The target is a DUF488 family protein from Eubacteriales. Its binding site centres on a helical stretch that mixes charged and nonpolar side chains, bordered by another helix and nearby loops.

Target sequence: MKNKISGKVYTASVSRIKELAEFCAEIWLITRAGKDIAGTIRVRGLSPGPALYQDYLEKWKDADPERWWPQYQARFKEELKQPEKRAALHRLWLLLREGKNVALVCFCPDYRYCHRTIVGDLLREKGVAVEEMSPLADRKERKSGEFFIQEAFNFGL

Starting design, a 67-residue minibinder: MKKIDFWEAFYAIYLILEKNNIDFESFEKYLLYKSSGYSPEDAEKIKSDKNYEIYEELYKIFMRAEL

A model of the two together, with the target as the first chain:
Amino acid sequence: MKNKISGKVYTASVSRIKELAEFCAEIWLITRAGKDIAGTIRVRGLSPGPALYQDYLEKWKDADPERWWPQYQARFKEELKQPEKRAALHRLWLLLREGKNVALVCFCPDYRYCHRTIVGDLLREKGVAVEEMSPLADRKERKSGEFFIQEAFNFGL
Amino acid sequence: MKKIDFWEAFYAIYLILEKNNIDFESFEKYLLYKSSGYSPEDAEKIKSDKNYEIYEELYKIFMRAEL
Repeated sequence: MKNKISGKVYTASVSRIKELAEFCAEIWLITRAGKDIAGTIRVRGLSPGPALYQDYLEKWKDADPERWWPQYQARFKEELKQPEKRAALHRLWLLLREGKNVALVCFCPDYRYCHRTIVGDLLREKGVAVEEMSPLADRKERKSGEFFIQEAFNFGL
Repeated sequence: MKKIDFWEAFYAIYLILEKNNIDFESFEKYLLYKSSGYSPEDAEKIKSDKNYEIYEELYKIFMRAEL
């Protein structure tokens, strides 16, 4: 097979960055806003676009996610068709083809209602090994505490 | 427009870039120009690039990739 994918993708909260750095070649911060985080590369191409992000902040973040997630998901999937997002996926593909592991991290506490999971699911459909690092998806013992730092970074945006 | 397999499209783009000694970063600048805001300075540099016609061909392949 000329088009071999051997690298793995991890999706996670920013609280896992220190752990991810032990086995990922790159850690991609896929958020539109917020301060840069050491050890990560911000990839806005895999973050929600400005209009979707604004609607989330104004209408949905404080509401029951079961009520808005279907619309958010549909809009984000449509955004993935844009050239900027395809470019980010191609750059990811280059790393994975070289056998490098890449983490996609965001601030969301619940991976079920996060764009990182939309990207992860797309990659799984395309044959990439993807592991979500949330304790809700896996019972592995992990250090805590870095989630609190994430909340401080999100404050004021 | 006919769709092509996602990874096959990416592989075709990779091969074309390699054949022409173009790094992907150069094509990324072109994609940013096509997809979002631009400065007049950036637009001028992109259109004057010797590989501009190659970028136009790559773009057609890129947008045919099936997601």

All structures and effects on binding here come from computation, not experiment. Each variant is built on and compared with the baseline, the best design so far.

Q: What does Y11E do in the binder's first helix?

A: It brings a large predicted gain. Tyrosine lies against the target's K2, W93 and R97. Glutamate keeps the W93 contact and forms salt bridges with target K4 and R97, suggesting that negative charge suits this basic patch. Y11E joins the baseline.

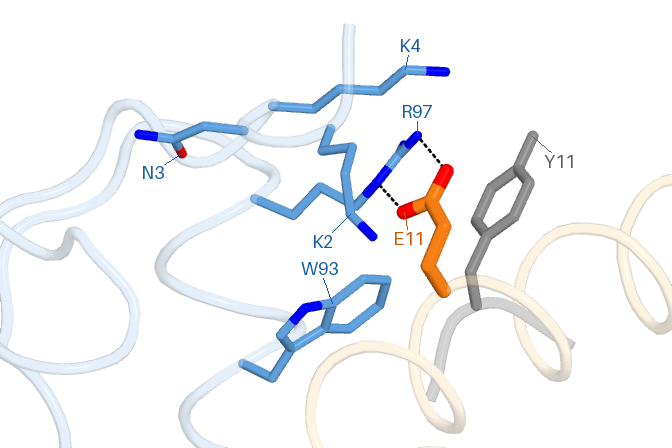
Y11E beside target K4, W93 and R97, with the old side chain gray, the new one orange and target residues blue. Here and below, any dashes link polar atoms that lie close in one sampled model; a bond that most other predictions lack is treated as absent in the text.

Q: How about L67V, at the tip of the binder's tail?

A: The predicted loss is large. Valine still reaches target L80 and L122, as leucine does, and adds R86, so local contacts explain little. Elsewhere, binder D5 loses its salt bridge to target K126.

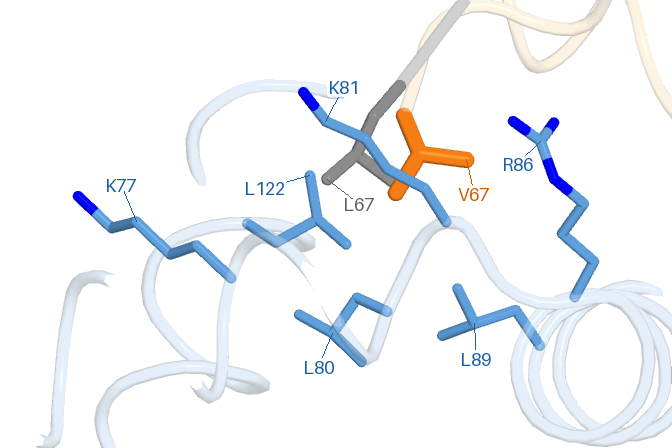
L67V near target L80, R86 and L122.

Q: What follows from W7Q+Y14W+F62H+L67F, spanning the first helix, fourth helix and tail?

A: A large predicted loss. Q7 hydrogen-bonds to the target backbone but gives up tryptophan's packing against target W93, L123, K126 and V128. Binder W14 keeps tyrosine's partners, H62 adds a hydrogen bond to target H90, and F67 trades target L80 for R86 and L89. The missing ring at position 7 is a plausible cause, though not isolated.

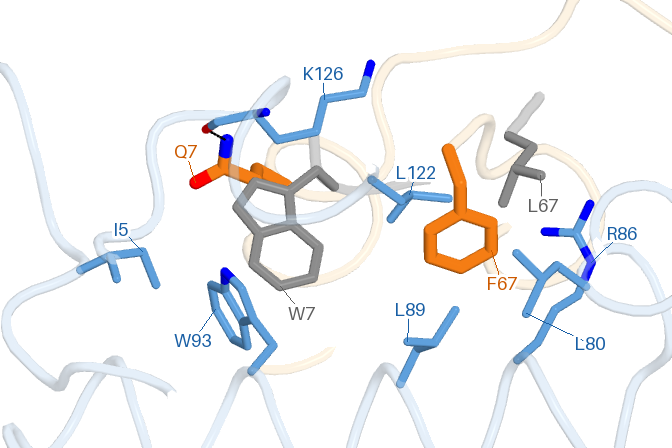
W7Q and L67F with target L80, W93, L122 and K126.

Q: What does F62Q do in the fourth helix?

A: It is predicted to be very damaging. Glutamine preserves phenylalanine's contacts with target R86 and H90 and adds a hydrogen bond to H90. The cost may lie elsewhere, as binder F6 leaves target L122 and K126, and binder W7 leaves target V128.

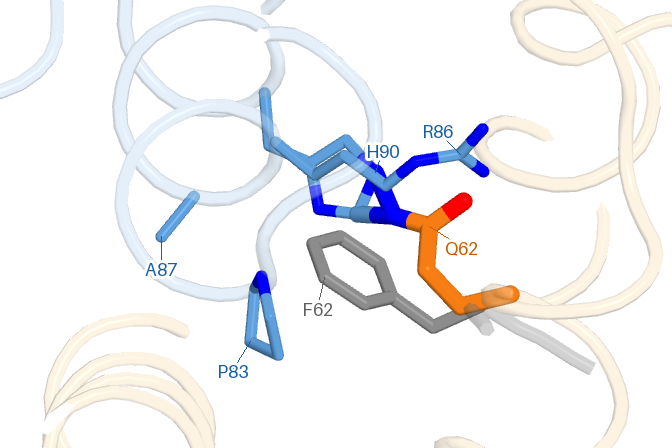
F62Q beside target R86 and H90.

Q: How does F6L+E11I+E28S+F62H fare?

A: The outcome is a large predicted loss. Binder L6 and S28 only graze the target where the old side chains pack against it, while H62 gains a hydrogen bond to target H90. Isoleucine at 11 cannot keep the salt bridges to target K4 and R97. Any of these changes could contribute.

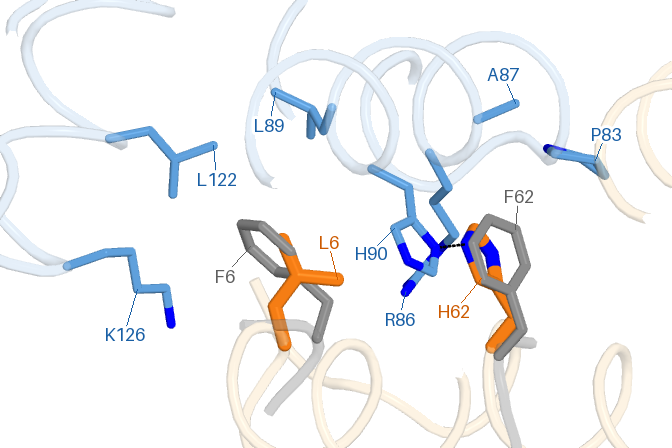
F62H and F6L with target R86, L89, H90 and K126.

Q: And E28I, in the second helix?

A: This too gives a large predicted loss. Glutamate hydrogen-bonds to target H90 and rests against L94, whereas isoleucine meets only A87. A short, branched side chain may fit this spot poorly.

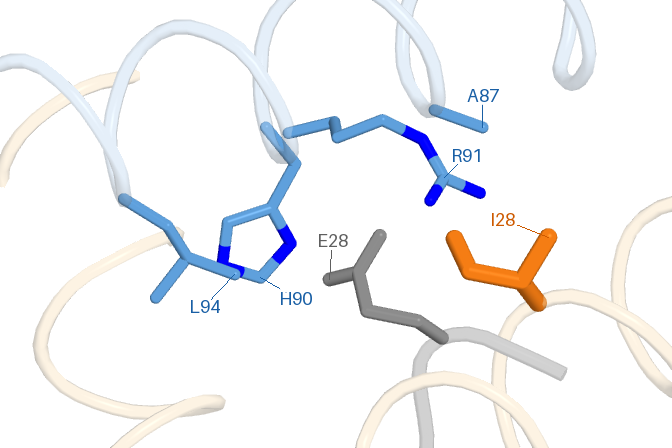
E28I near target A87, H90 and L94.

Q: What happens with F10W, in the first helix?

A: Predicted binding falls sharply. Phenylalanine sits among target L89, H90 and W93. Tryptophan may be too bulky there, but the variant cannot be placed reliably, so its contacts are unknown.

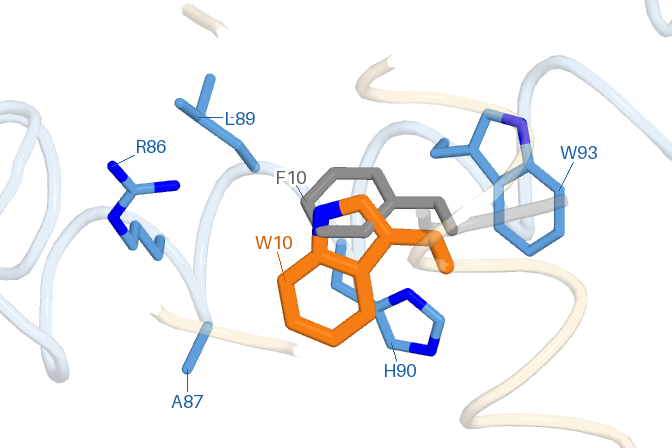
F10W with target L89, H90 and W93.

Q: What about S35R, in the second helix?

A: It is predicted to be highly damaging. The small serine lies against target P83 and E84. With arginine, the modelled complex is too uncertain to show why.

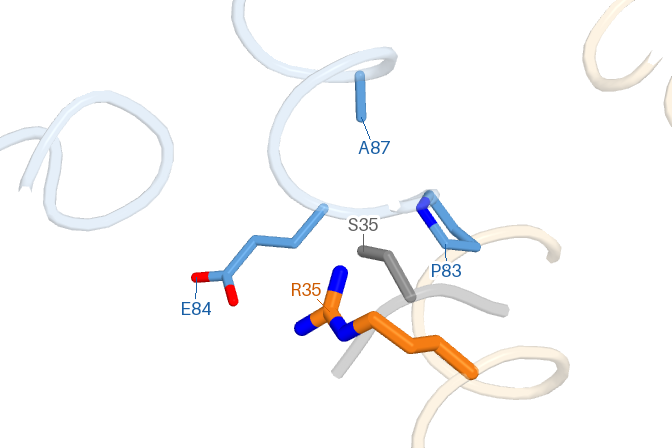
S35R near target P83, E84 and A87.

Q: How does E8Y, in the first helix, turn out?

A: As a large predicted loss. Binder E8 has no lasting contact with the target, and the tyrosine variant yields no dependable arrangement, leaving the result unexplained.

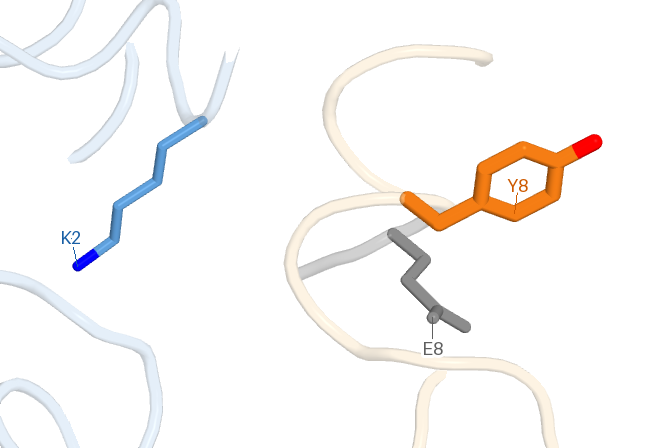
E8Y with target K2.

Q: What does reversing a charge with E11R do?

A: It causes a large predicted loss. Arginine touches target M1 and W93, but the salt bridges to K4 and R97 disappear. Its positive charge now sits near target R97, which probably repels it.

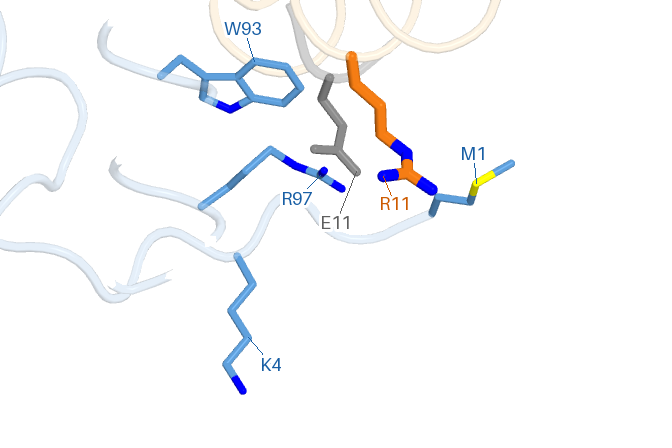
E11R beside target M1, K4, W93 and R97.

Q: What comes of L31F+M63Q+A65I+L67A, across the second helix, fourth helix and tail?

A: A predicted loss. Binder residue 31 moves from target H90 to P83 and A87. Q63 loses methionine's packing on target P83 and R86, I65 loses a backbone hydrogen bond to R86, and A67 no longer reaches target L80 or L122. A loosened binder tail may be responsible, though the effects cannot be separated.

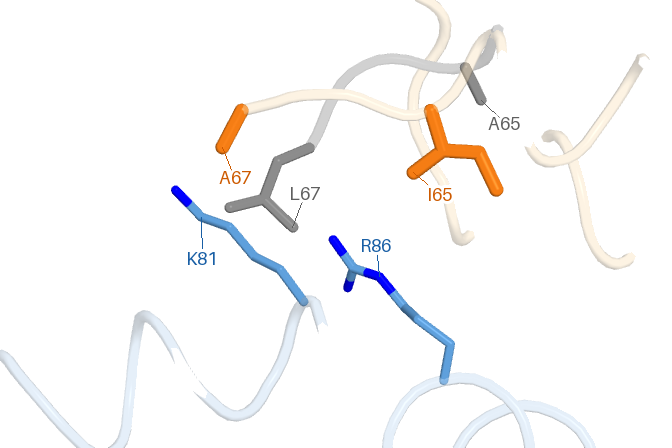
L67A and A65I near target K81 and R86, with the old binder overlaid on the new pose.

Q: How does S35K compare with the baseline?

A: It shows a large predicted loss. Lysine finds no stable partner to replace serine's contacts with target P83 and E84. Together with S35R, this suggests that long, positive side chains are ill suited here.

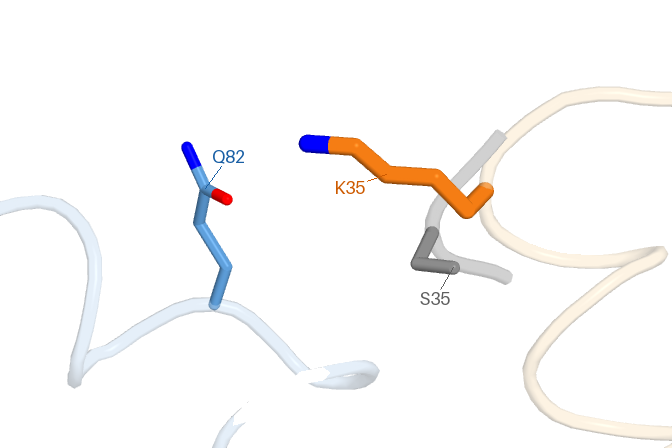
S35K near target Q82, with the old binder overlaid on the new pose.

Q: What is the effect of F6E, in the first helix?

A: The change is predicted to be damaging. Glutamate forms a salt bridge with target R86, but this apparently does not repay the loss of phenylalanine's packing against target L89, L122 and K126.

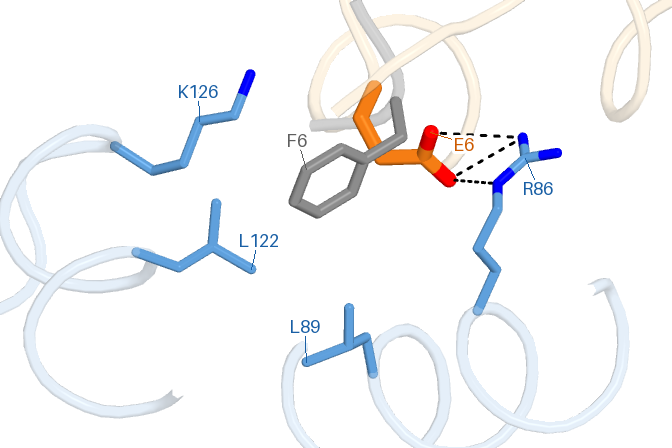
F6E among target R86, L89, L122 and K126.

Q: And F6Y, at the same position?

A: Again, a loss is predicted. Tyrosine keeps target L89, touches R86 and hydrogen-bonds to the L80 backbone, but leaves L122 and K126. Its hydroxyl may draw the ring into a less useful position.

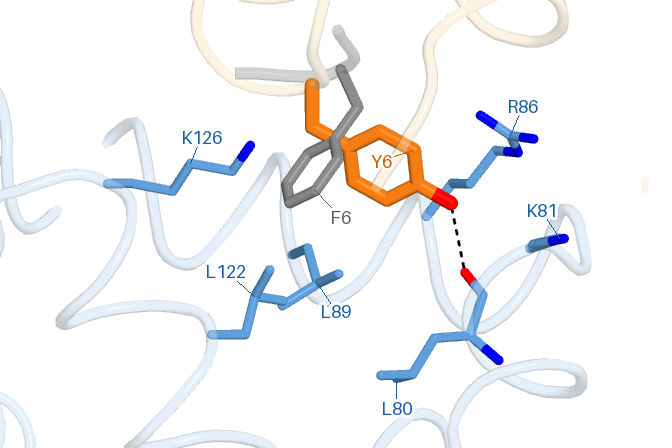
F6Y among target L80, R86, L89 and K126.

Q: Where does E8D+E28A+S35N+A65M lead?

A: It is predicted to be tolerated, with binding about unchanged, and the baseline stays. Binder D8 still lacks a lasting contact, N35 keeps target P83, and M65 adds packing on target R86. A28 gives up target H90 and L94, so glutamate's contacts there seem dispensable, at least in this combination.

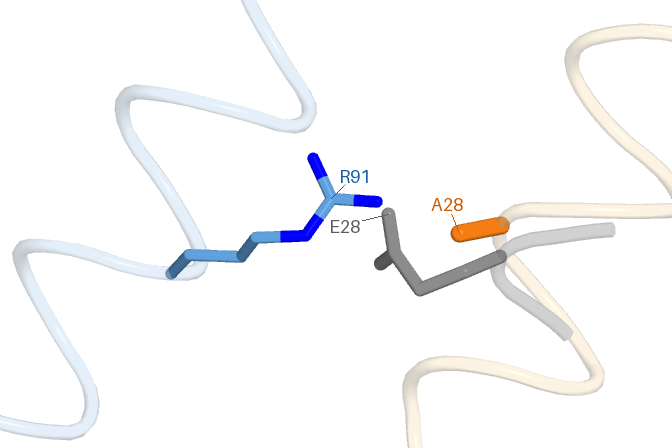
E28A near target R91, with the old binder overlaid on the new pose.

Q: What does E11M do?

A: The predicted loss is large. Methionine lies against target W93 and R97 but cannot form glutamate's salt bridges. With tyrosine and arginine also trailing glutamate, negative charge is the likely advantage here.

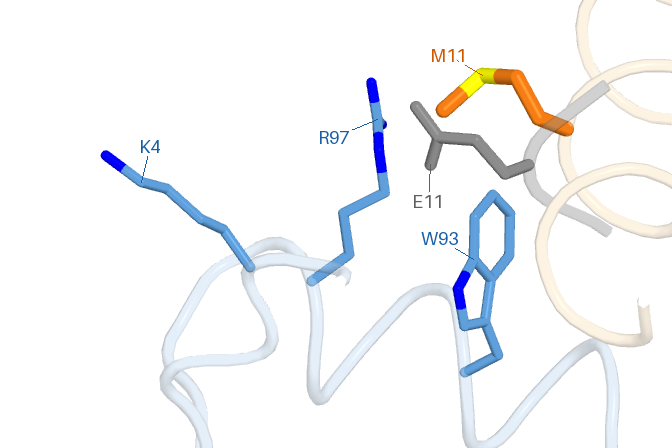
E11M beside target K4, W93 and R97.

Q: How does F6I+W7F+Y59F+F62Q fare, in the first and fourth helices?

A: The set is predicted to be advantageous and becomes the baseline. F7 keeps an aromatic ring against target W93, K126 and V128, exchanging L123 for I5. F59 settles onto target P83, which tyrosine only brushes, and Q62 hydrogen-bonds to target H90. Binder I6 makes lighter contact than phenylalanine. Since F62Q alone gives a large predicted loss, its companions apparently offset or alter its effect, but none can be credited individually.

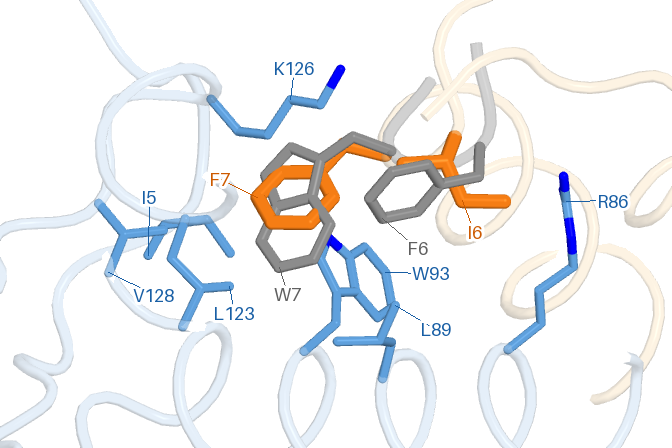
W7F and F6I with target I5, R86, W93, K126 and V128.

Q: What does reversing a charge with E28R do?

A: It gives a predicted gain and is carried forward. In the current baseline, glutamate forms a salt bridge with target R91. Arginine instead pairs with target E98, lies along L94 and L95, and has a backbone hydrogen bond with R91. Binder F27 also gains contact with target H90 and L94. These additions seem to outweigh the nearby positive charges of target R91 and K100.

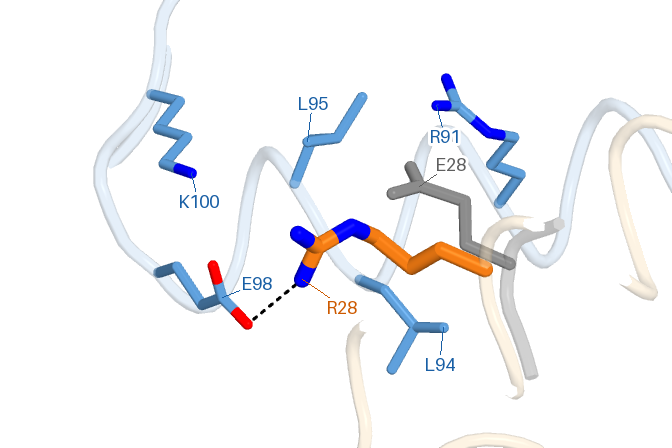
E28R among target R91, L94, L95, E98 and K100, with the old binder overlaid on the new pose.

The best design overall carries F6I+W7F+Y11E+E28R+Y59F+F62Q. It shows a large predicted gain over the start, and its interface is modelled with confidence.

Final sequence: MKKIDIFEAFEAIYLILEKNNIDFESFRKYLLYKSSGYSPEDAEKIKSDKNYEIYEELFKIQMRAEL

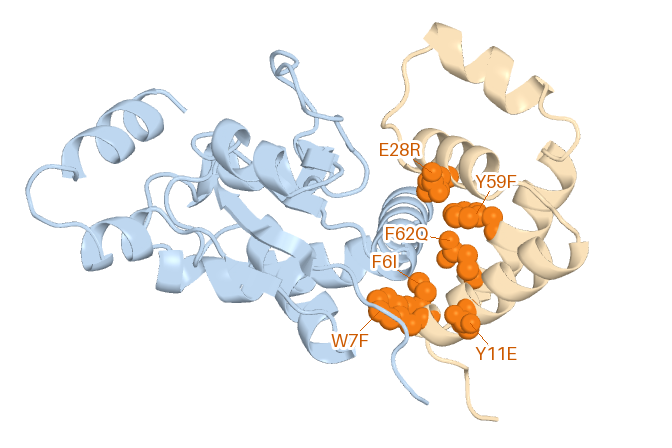
The whole final complex, with the target pale blue, the binder pale orange and side chains that differ from the start as orange spheres.

Against this target, the predictions favor a nonpolar centre edged with well-placed charges. Aromatic rings at binder positions 7, 10 and 14 gather around target W93, with phenylalanine preferred to tryptophan at 10. The best-supported choices are glutamate at 11, facing target K4 and R97, and arginine at 28, reaching across target L94 and L95 to E98. Binder F59, M63 and L67 supply nonpolar contact around target L80 and P83, while the binder backbone at 62 and 65 hydrogen-bonds to target R86. Position 35 appears to suit a small polar side chain. Isoleucine at 6 and glutamine at 62 are supported only in combination with binder F7 and F59.

The predictions disfavor neutral or positive replacements at binder position 11, long basic side chains at 35, isoleucine at 28, tyrosine at 8, glutamate or tyrosine at 6, and a shorter side chain at 67. They also caution against judging a change by one new hydrogen bond or salt bridge without checking what packing is lost.